# Substitutions in a minibinder against ureidoglycolate hydrolase

The binder covers a surface formed by the loops near the target's N-terminus, an exposed strand near its C-terminus, and a patch of charged and nonpolar side chains beside that strand. The target is ureidoglycolate hydrolase from an Acidimicrobiaceae bacterium, possibly a single domain of it. All structures and binding effects described here are computed, not measured.

Target sequence: MWPSCPECGFALVSTSQNTGQTIIPREEFEPRMTIRVVPVTAENFSPYGQLIIASETYGRQSFSAGLSHDHRPVALSTTHVRAVQLPITLEQIERHPFSSQTFLPMEVSRWVVVVSVSPELSDIRGFMVGPGVGVTIGRGIWHYQLTALDSDAKFVVLMWKDHSTDEEIVSIPPIELAAPSN

Starting binder sequence: MRDEDYADLEVPIYFKSLRRALRLYEALMRYARRYARRRGLRVKRARLDLVGKPRLRIEFVKA

Co-folded model of the target and the binder:
């Protein structure tokens, strides 16, 4: 038996413990909410992380300020994602509390970054990102999986992790992510 | 000790709002991470399900 949580009094228990006879009154969730994607800018993305945009000026430009980690090993990988068409339904969001996560387009046209400062539905934002723009999602920022439009996409992924995925996932009432307004 | 453990907690939702459920979740996660650290464990994944039957599932791995 795990000890009780001192802040809330609940005990963590092993699986198969069946105490699921609690009658739980709960607020009815809105059956659906719509979030319209808007074009990303450095300004509107700044609460969630950092954009990586190559300068028209020769020379090196650093984007290390957006990176954050807790000294886990660096992980550099690629991911291949299938394209979708908006609108789509979001049913969960996730975060990595100990690492920022950087996505650099390799073969990408338009894509969407869904981010939030909290799991509250009204905080969720969707940003349209073009090819050639990288994104660092800040440590502990909630987000949705990579969402490619038009065609399948390939990204480089940089983060800090080890054998642990170190992720937190919240299943949410279904919400709609919709294309930008005309 | 097993190389991995997990806890499964049915969250008794006496909440009127998602905000209250999320406050409970944050408290449980702070406690779970502290407890895991004392045991030489680390959280691998936590899933809070607020749709359908309320549930928090935490998977641990050896640190």
């Amino acid at each position: 038996m795990w000890p009780s949580c001192p802040e809330c009094g609940f005990a963590l228990v092993s699986t198969s413990q069946n105490t699921g006879q609690t009658i739980i009154p709960r607020e009815e969730f809105e059956p659906r909410m719509t979030i319209r994607v808007v074009p990303v800018t450095a300004e509107n993305f700044s609460p969630y992380g950092q954009l990586i945009i190559a300068s028209e000026t020769y020379g090196r430009q650093s984007f290390s300020a957006g990176l954050s980690h807790d000294h886990r090993p660096v992980a550099l990988s690629t991911t291949h994602v299938r394209a979708v068409q908006l609108p789509i339904t979001l049913e969960q969001i996730e975060r990595h509390p100990f690492s920022s996560q950087t996505f650099l387009p390799m073969e990408v046209s338009r894509w969407v970054v869904v981010v939030s400062v909290s799991p509250e539905l009204s905080d969720i934002r969707g940003f349209m990102v073009g090819p050639g723009v990288g994104v660092t999602i800040g440590r502990g920022i909630w987000h949705y999986q990579l969402t490619a439009l038009d065609s399948d996409a390939k990204f480089v992924v940089l983060m800090w992790k080890d054998h642990s995925t170190d992720e937190e996932i919240v299943s949410i009432p279904p919400i709609e992510l919709a294309a930008p307004s005309n | 000790m097993r190389d991995e453990d997990y806890a499964d907690l049915e969250v008794p939702i006496y909440f009127k709002s998602l905000r209250r459920a999320l406050r409970l979740y944050e408290a449980l996660m702070r406690y779970a991470r502290r407890y895991a650290r004392r045991r030489g464990l680390r959280v691998k994944r936590a899933r809070l399900d607020l749709v359908g039957k309320p549930r928090l599932r935490i998977e641990f791995v050896k640190a």

The 63-residue binder lays its second strand along target E167 to S171, while its helix reaches target C5, C8, F10, R95 and F98. Every substitution is in the binder. Each candidate is built on, and compared with, the reference, meaning the best design so far.

## 1. K16→L and R30→K

K16→L with R30→K seems to leave predicted affinity about intact. Binder K16, in a loop, only grazes target E27, and leucine finds no lasting partner. On the helix, lysine loses the salt bridge from R30 to target E7, and the pose shifts. That bridge appears dispensable, but the reference stays.

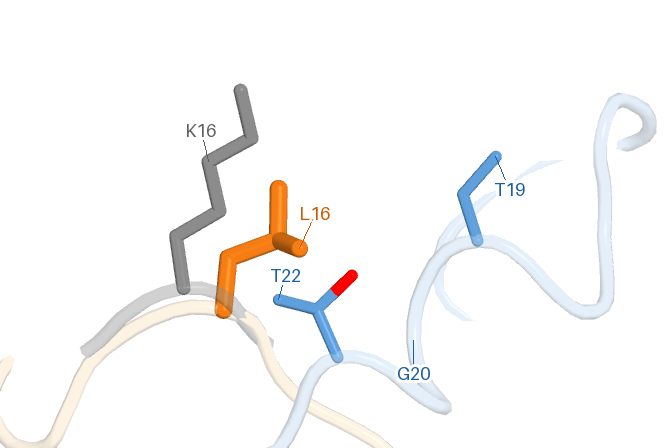
K16→L near target T19, G20 and T22, with the old binder laid onto the new pose, the old side chain gray, the new one orange and target residues blue. Throughout, dashed lines are the polar contacts of just the one model drawn; only those that persist from model to model count as bonds in the text.

## 2. E10→F

The E10→F change hurts predicted binding. On the binder's first strand, glutamate skims target G20 and Q21, whereas phenylalanine rests against target N18. Binder L9 gains target L12, but binder L28 loses target F10. A ring beside a polar loop may be poor compensation for that hydrophobic contact.

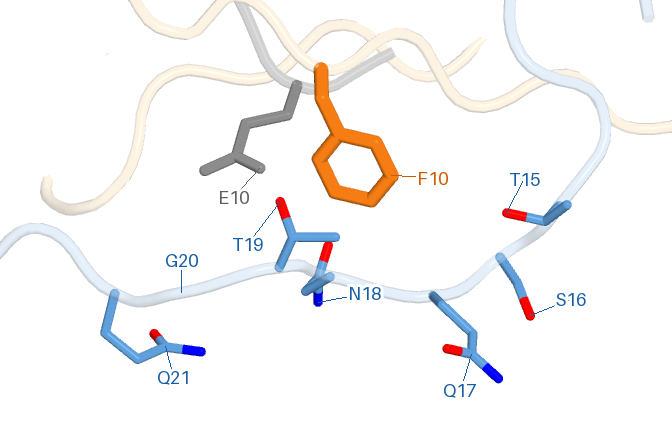
E10→F beside the target segment from T15 to Q21.

## 3. E10→Q and L22→S

The E10→Q, L22→S variant shows poorer computed binding. Glutamine makes no stable contact, and serine on the helix still meets target P119, though with less nonpolar surface than leucine. Binder R19 trades its salt bridge to target E120 for a backbone hydrogen bond, and L28 again loses target F10. Neither substitution can be blamed alone.

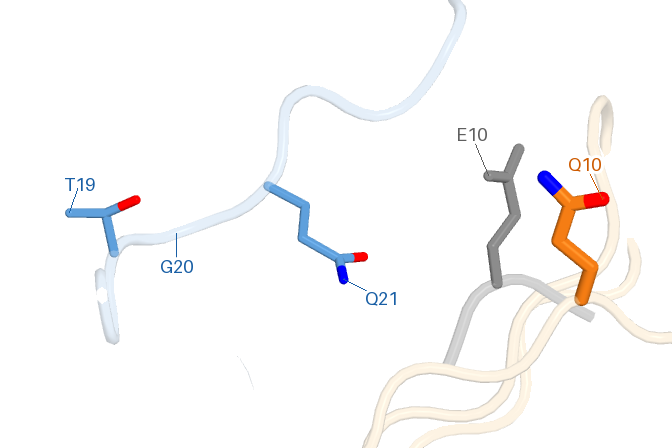
E10→Q near target T19, G20 and Q21.

## 4. Y35→E and K44→Y

Y35→E with K44→Y seems to enhance predicted affinity. Glutamate on the helix keeps the old tyrosine's contacts with target W2 and P3. On the second strand, Y44 preserves the backbone hydrogen bonds and adds packing against target S164 and T165. Binder R39 also reaches target W2, and R42 pairs with target D166. Fuller coverage of the strand's end may help, although the effects are not separated. Both substitutions enter the reference.

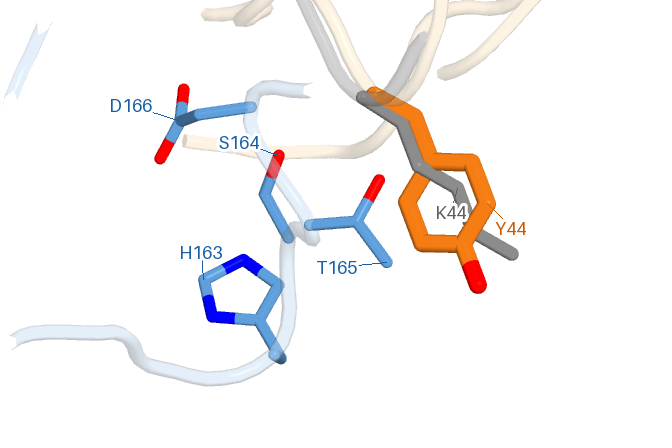
K44→Y beside target H163, S164, T165 and D166.

## 5. L9→V and L22→R

The L9→V, L22→R change is predicted to hurt binding. Binder L9 spans target W2, L12 and S14 from the first strand, but the shorter valine reaches only S14. Arginine at 22 forms a salt bridge with target E120 while giving up P119. The new charge pair probably cannot repay the lost nonpolar contacts.

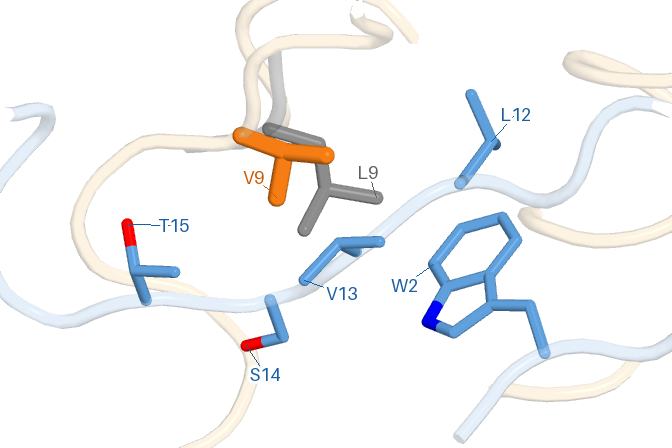
L9→V among target W2, L12, V13 and S14.

## 6. L9→I and K62→L

The L9→I, K62→L variant shows essentially unchanged modelled binding. Unlike valine, isoleucine keeps target W2 and L12, exchanging S14 for V13, which suggests that reach matters here. Position 62, on the third strand, bonds to target H163 through its backbone, as leucine can equally do. Neither substitution is retained.

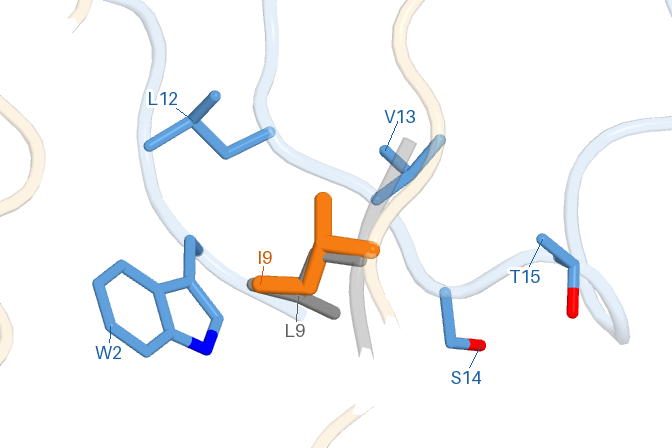
L9→I among target W2, L12, V13 and S14.

## 7. A21→W and D49→Y

A21→W with D49→Y seems to diminish predicted affinity sharply. In the reference, binder A21 on the helix has no regular partner, and D49 on the second strand just brushes target S171. The candidate yields no reliable pose, so crowding by either large ring is only a possibility.

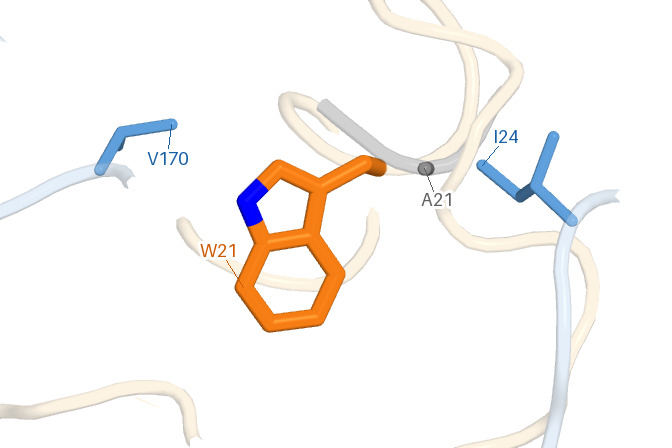
A21→W near target I24 and V170, with the variant laid onto the earlier design's pose.

## 8. P12→L

The P12→L change helps predicted binding. Binder P12 makes marginal contact with target F10, Q21 and T22, and leucine has no steady partner, so the benefit looks indirect. The pose shifts, bringing binder I13 onto target L12 and binder F15 onto target F10, at the cost of some contacts with target H163 to T165. Replacing proline restores a backbone NH and may let the first strand settle better. This candidate becomes the reference.

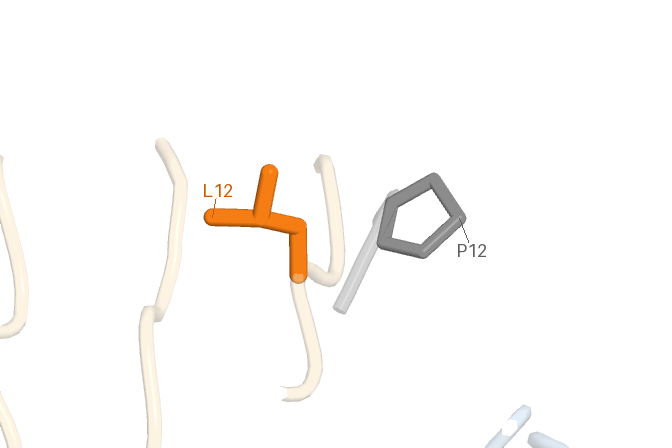
P12→L, with the old binder laid onto the new pose and no target residue close enough to draw.

## 9. L22→R and R33→E

The L22→R, R33→E variant shows far poorer computed binding. In the reference, binder L22 touches target P119, while R33, further along the helix, lies against target F98 and forms a salt bridge with E168. No dependable pose emerges for the candidate. Since L22→R allowed a pose earlier, suspicion falls on placing a glutamate opposite target E168.

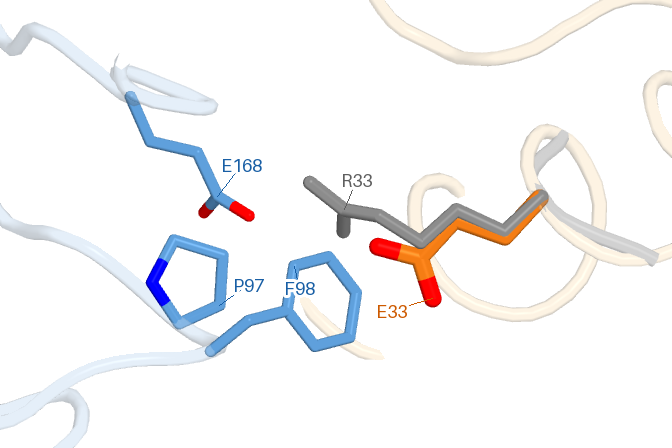
R33→E near target P97, F98 and E168, with the variant laid onto the earlier design's pose.

## 10. L18→N

L18→N seems to leave predicted affinity much as it is. In the current pose, neither leucine nor asparagine at this helix position holds a contact with the target, which plausibly explains the tolerance. The reference is unchanged.

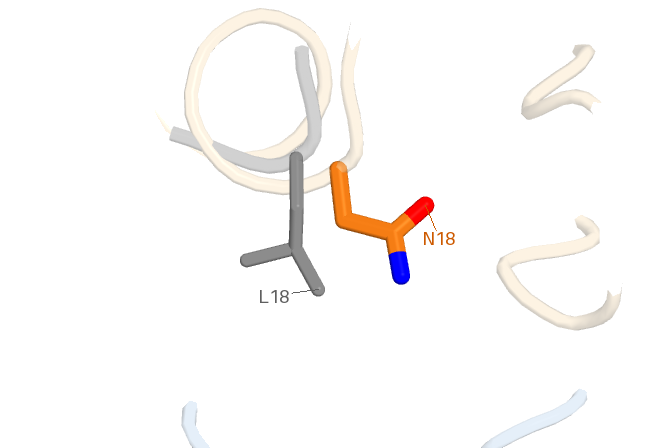
L18→N, with no target residue close enough to draw.

## 11. R33→F and R47→E

The R33→F, R47→E change severely hurts modelled binding. Phenylalanine keeps target F98 but cannot form the salt bridge to E168. On the second strand, glutamate nearly loses the contact that R47 makes with target I169, and it adds negative charge near an acidic stretch. Either substitution could contribute.

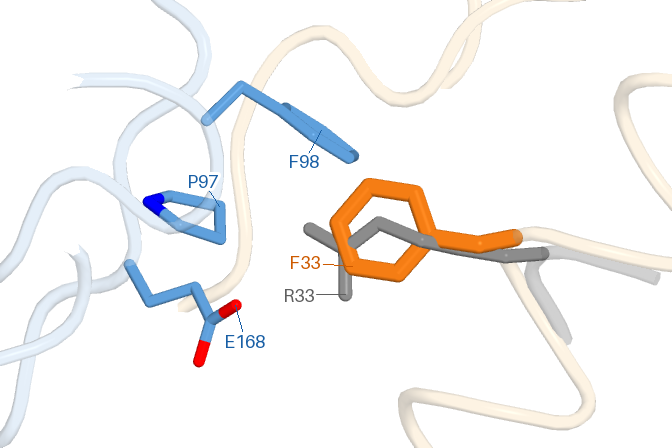
R33→F beside target P97, F98 and E168.

## 12. L24→V and Y31→E

The L24→V, Y31→E variant shows much poorer predicted binding. Both sites are on the helix, where valine retains leucine's contacts with target C8 and F10. Binder Y31 hydrogen-bonds to the backbone of target P3 and covers S4, C5, P6 and L12, whereas glutamate keeps only C5 and P6. Losing the ring is the likelier cause, though it is not isolated, and binder I13 and F15 lose packing too.

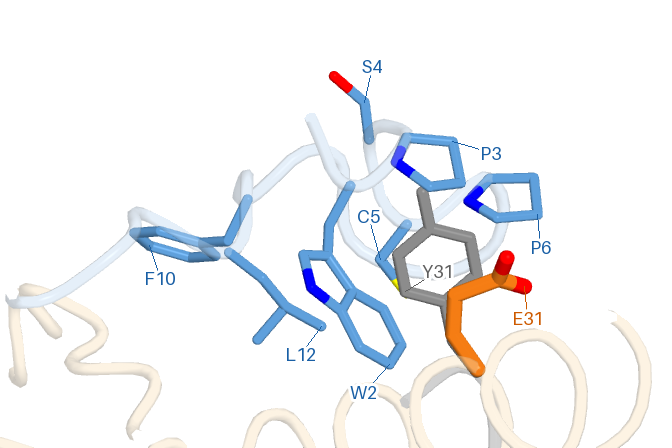
Y31→E among target P3, S4, C5, P6 and L12.

## 13. E26→D and R30→E

E26→D with R30→E seems to diminish predicted affinity. Aspartate preserves the helix's salt bridge to target R95, while the bridge from position 30 to target E7 disappears and the pose shifts. Candidate 1 tolerated losing that bridge, so repulsion from E7, or the shorter reach of aspartate, is a more plausible explanation.

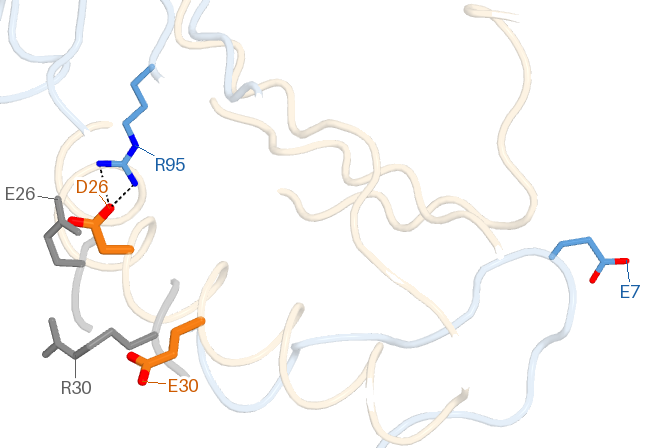
E26→D and R30→E with target R95 and E7.

## 14. L24→F and A36→S

The L24→F, A36→S change is predicted to hurt binding greatly. In the reference, binder L24 fits against target C8 and F10, and A36, later in the helix, lightly touches target W2. The candidate cannot be placed with confidence. Phenylalanine may be too bulky, or serine may weaken the helix, but there are no contacts to decide the matter.

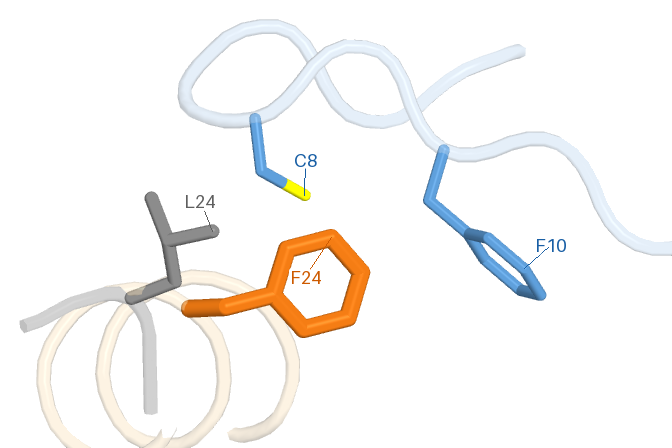
L24→F beside target C8 and F10.

## 15. R33→K

The R33→K variant shows far poorer computed binding. Lysine keeps the salt bridge to target E168 but loses F98, and binder R42 loses its bridge to target D166. Positive charge alone therefore appears insufficient. Arginine's flat guanidinium group can lie against a ring while pairing with a carboxylate, a combination that lysine, phenylalanine and glutamate would each struggle to supply.

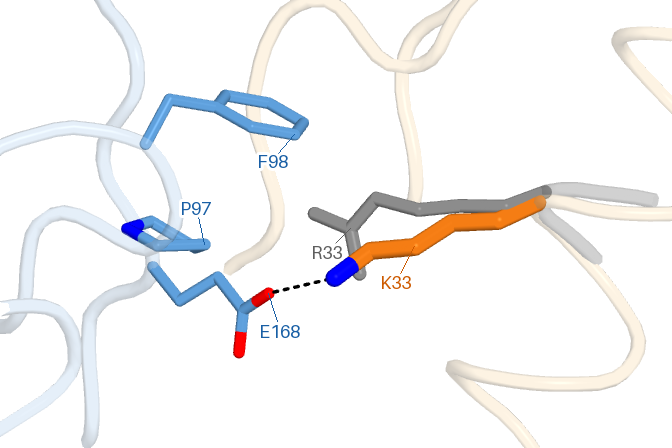
R33→K beside target P97, F98 and E168.

## 16. F15→Y and R47→V

F15→Y with R47→V seems to diminish predicted affinity. Valine maintains the contact with target I169. In the binder's loop, tyrosine leaves target F10 and only skirts I24 and R26, while binder I13 loses target F10 and L12. The added hydroxyl may unsettle this hydrophobic cluster, although valine's share is unknown.

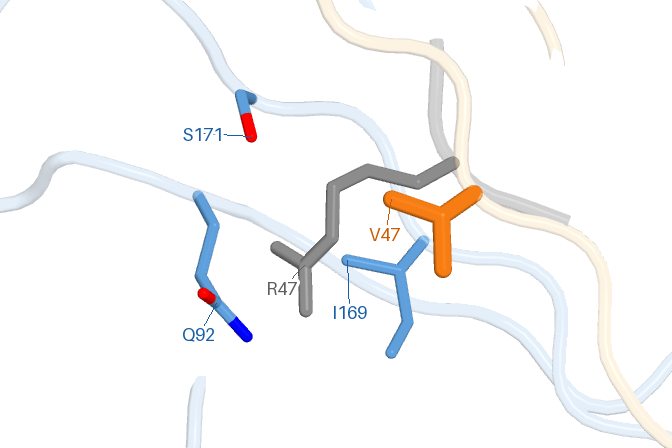
R47→V near target Q92, I169 and S171.

## 17. L18→N and R42→I

The L18→N, R42→I change helps predicted binding. Position 18 still makes no lasting contact and was neutral alone, so the gain probably comes from position 42 on the second strand. Arginine there pairs with target D162 and D166 but also lies near the like charge of R72. Isoleucine gives up those interactions and nestles against target H163, while binder Y44 gains packing and backbone pairing with T165. Relief of repulsion and a closer fit may outweigh the salt bridges. Both substitutions are carried forward.

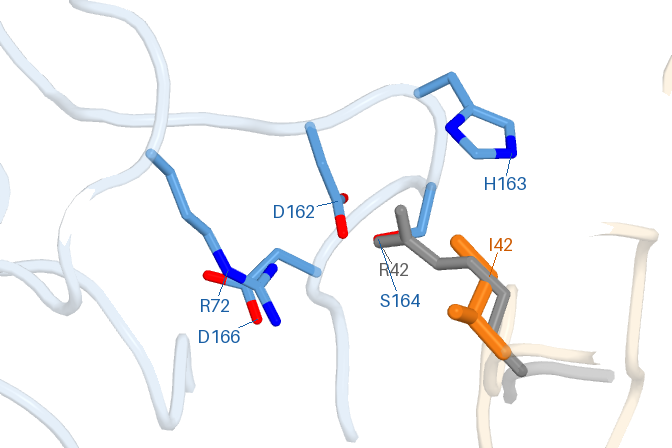
R42→I among target R72, D162, H163 and D166.

## 18. V43→Y

The V43→Y variant shows much poorer modelled binding. Binder V43, on the second strand, scarcely meets target S164. Tyrosine gains hydrogen bonds involving S164 and the backbone of E167, but binder A46 loses target E168 and K62 loses its bond to H163. The contacts do not fully explain so large a decline, though the ring may strain the local fit.

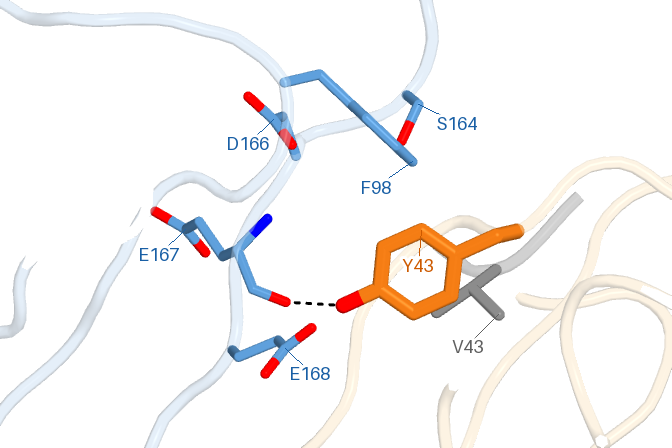
V43→Y near target F98, S164, E167 and E168.

## The resulting design and the target's preferences

Candidate 17 is the best design overall, carrying P12→L, L18→N, Y35→E, R42→I and K44→Y. It has a confidently modelled interface and is predicted to bind far better than the starting binder.

Final binder sequence: MRDEDYADLEVLIYFKSNRRALRLYEALMRYARREARRRGLIVYRARLDLVGKPRLRIEFVKA

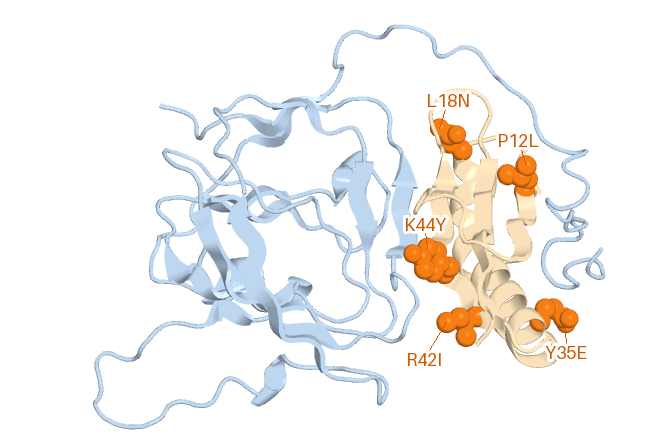
The final complex, with the target pale blue, the binder pale orange and side chains that differ from the start as orange spheres.

The predictions favor a binder whose second strand pairs its backbone with target T165 to S171, through positions 44, 46, 48 and 50. That strand does best with isoleucine at 42 against target H163, a compact valine at 43 and, on evidence from a paired substitution, tyrosine at 44.

On the helix, the clearest preference is arginine at 33, engaging both target F98 and E168. The favored design also keeps an acid at 26 for target R95, tyrosine at 31 over the N-terminal loop, and leucines at 22, 24 and 28 for target P119, F10 and the C5 and C8 pair, although none of these is tested alone. On the first strand, leucine or isoleucine suits position 9, and leucine outperforms proline at 12, apparently by letting its neighbors reach target F10 and L12.

The predictions argue against lysine at 33 and aromatic rings at 10 or 43. Less directly, they discourage acids facing target E7 or E168, extra bulk at 21, 24 or 49, and trading hydrophobic packing for an additional polar contact.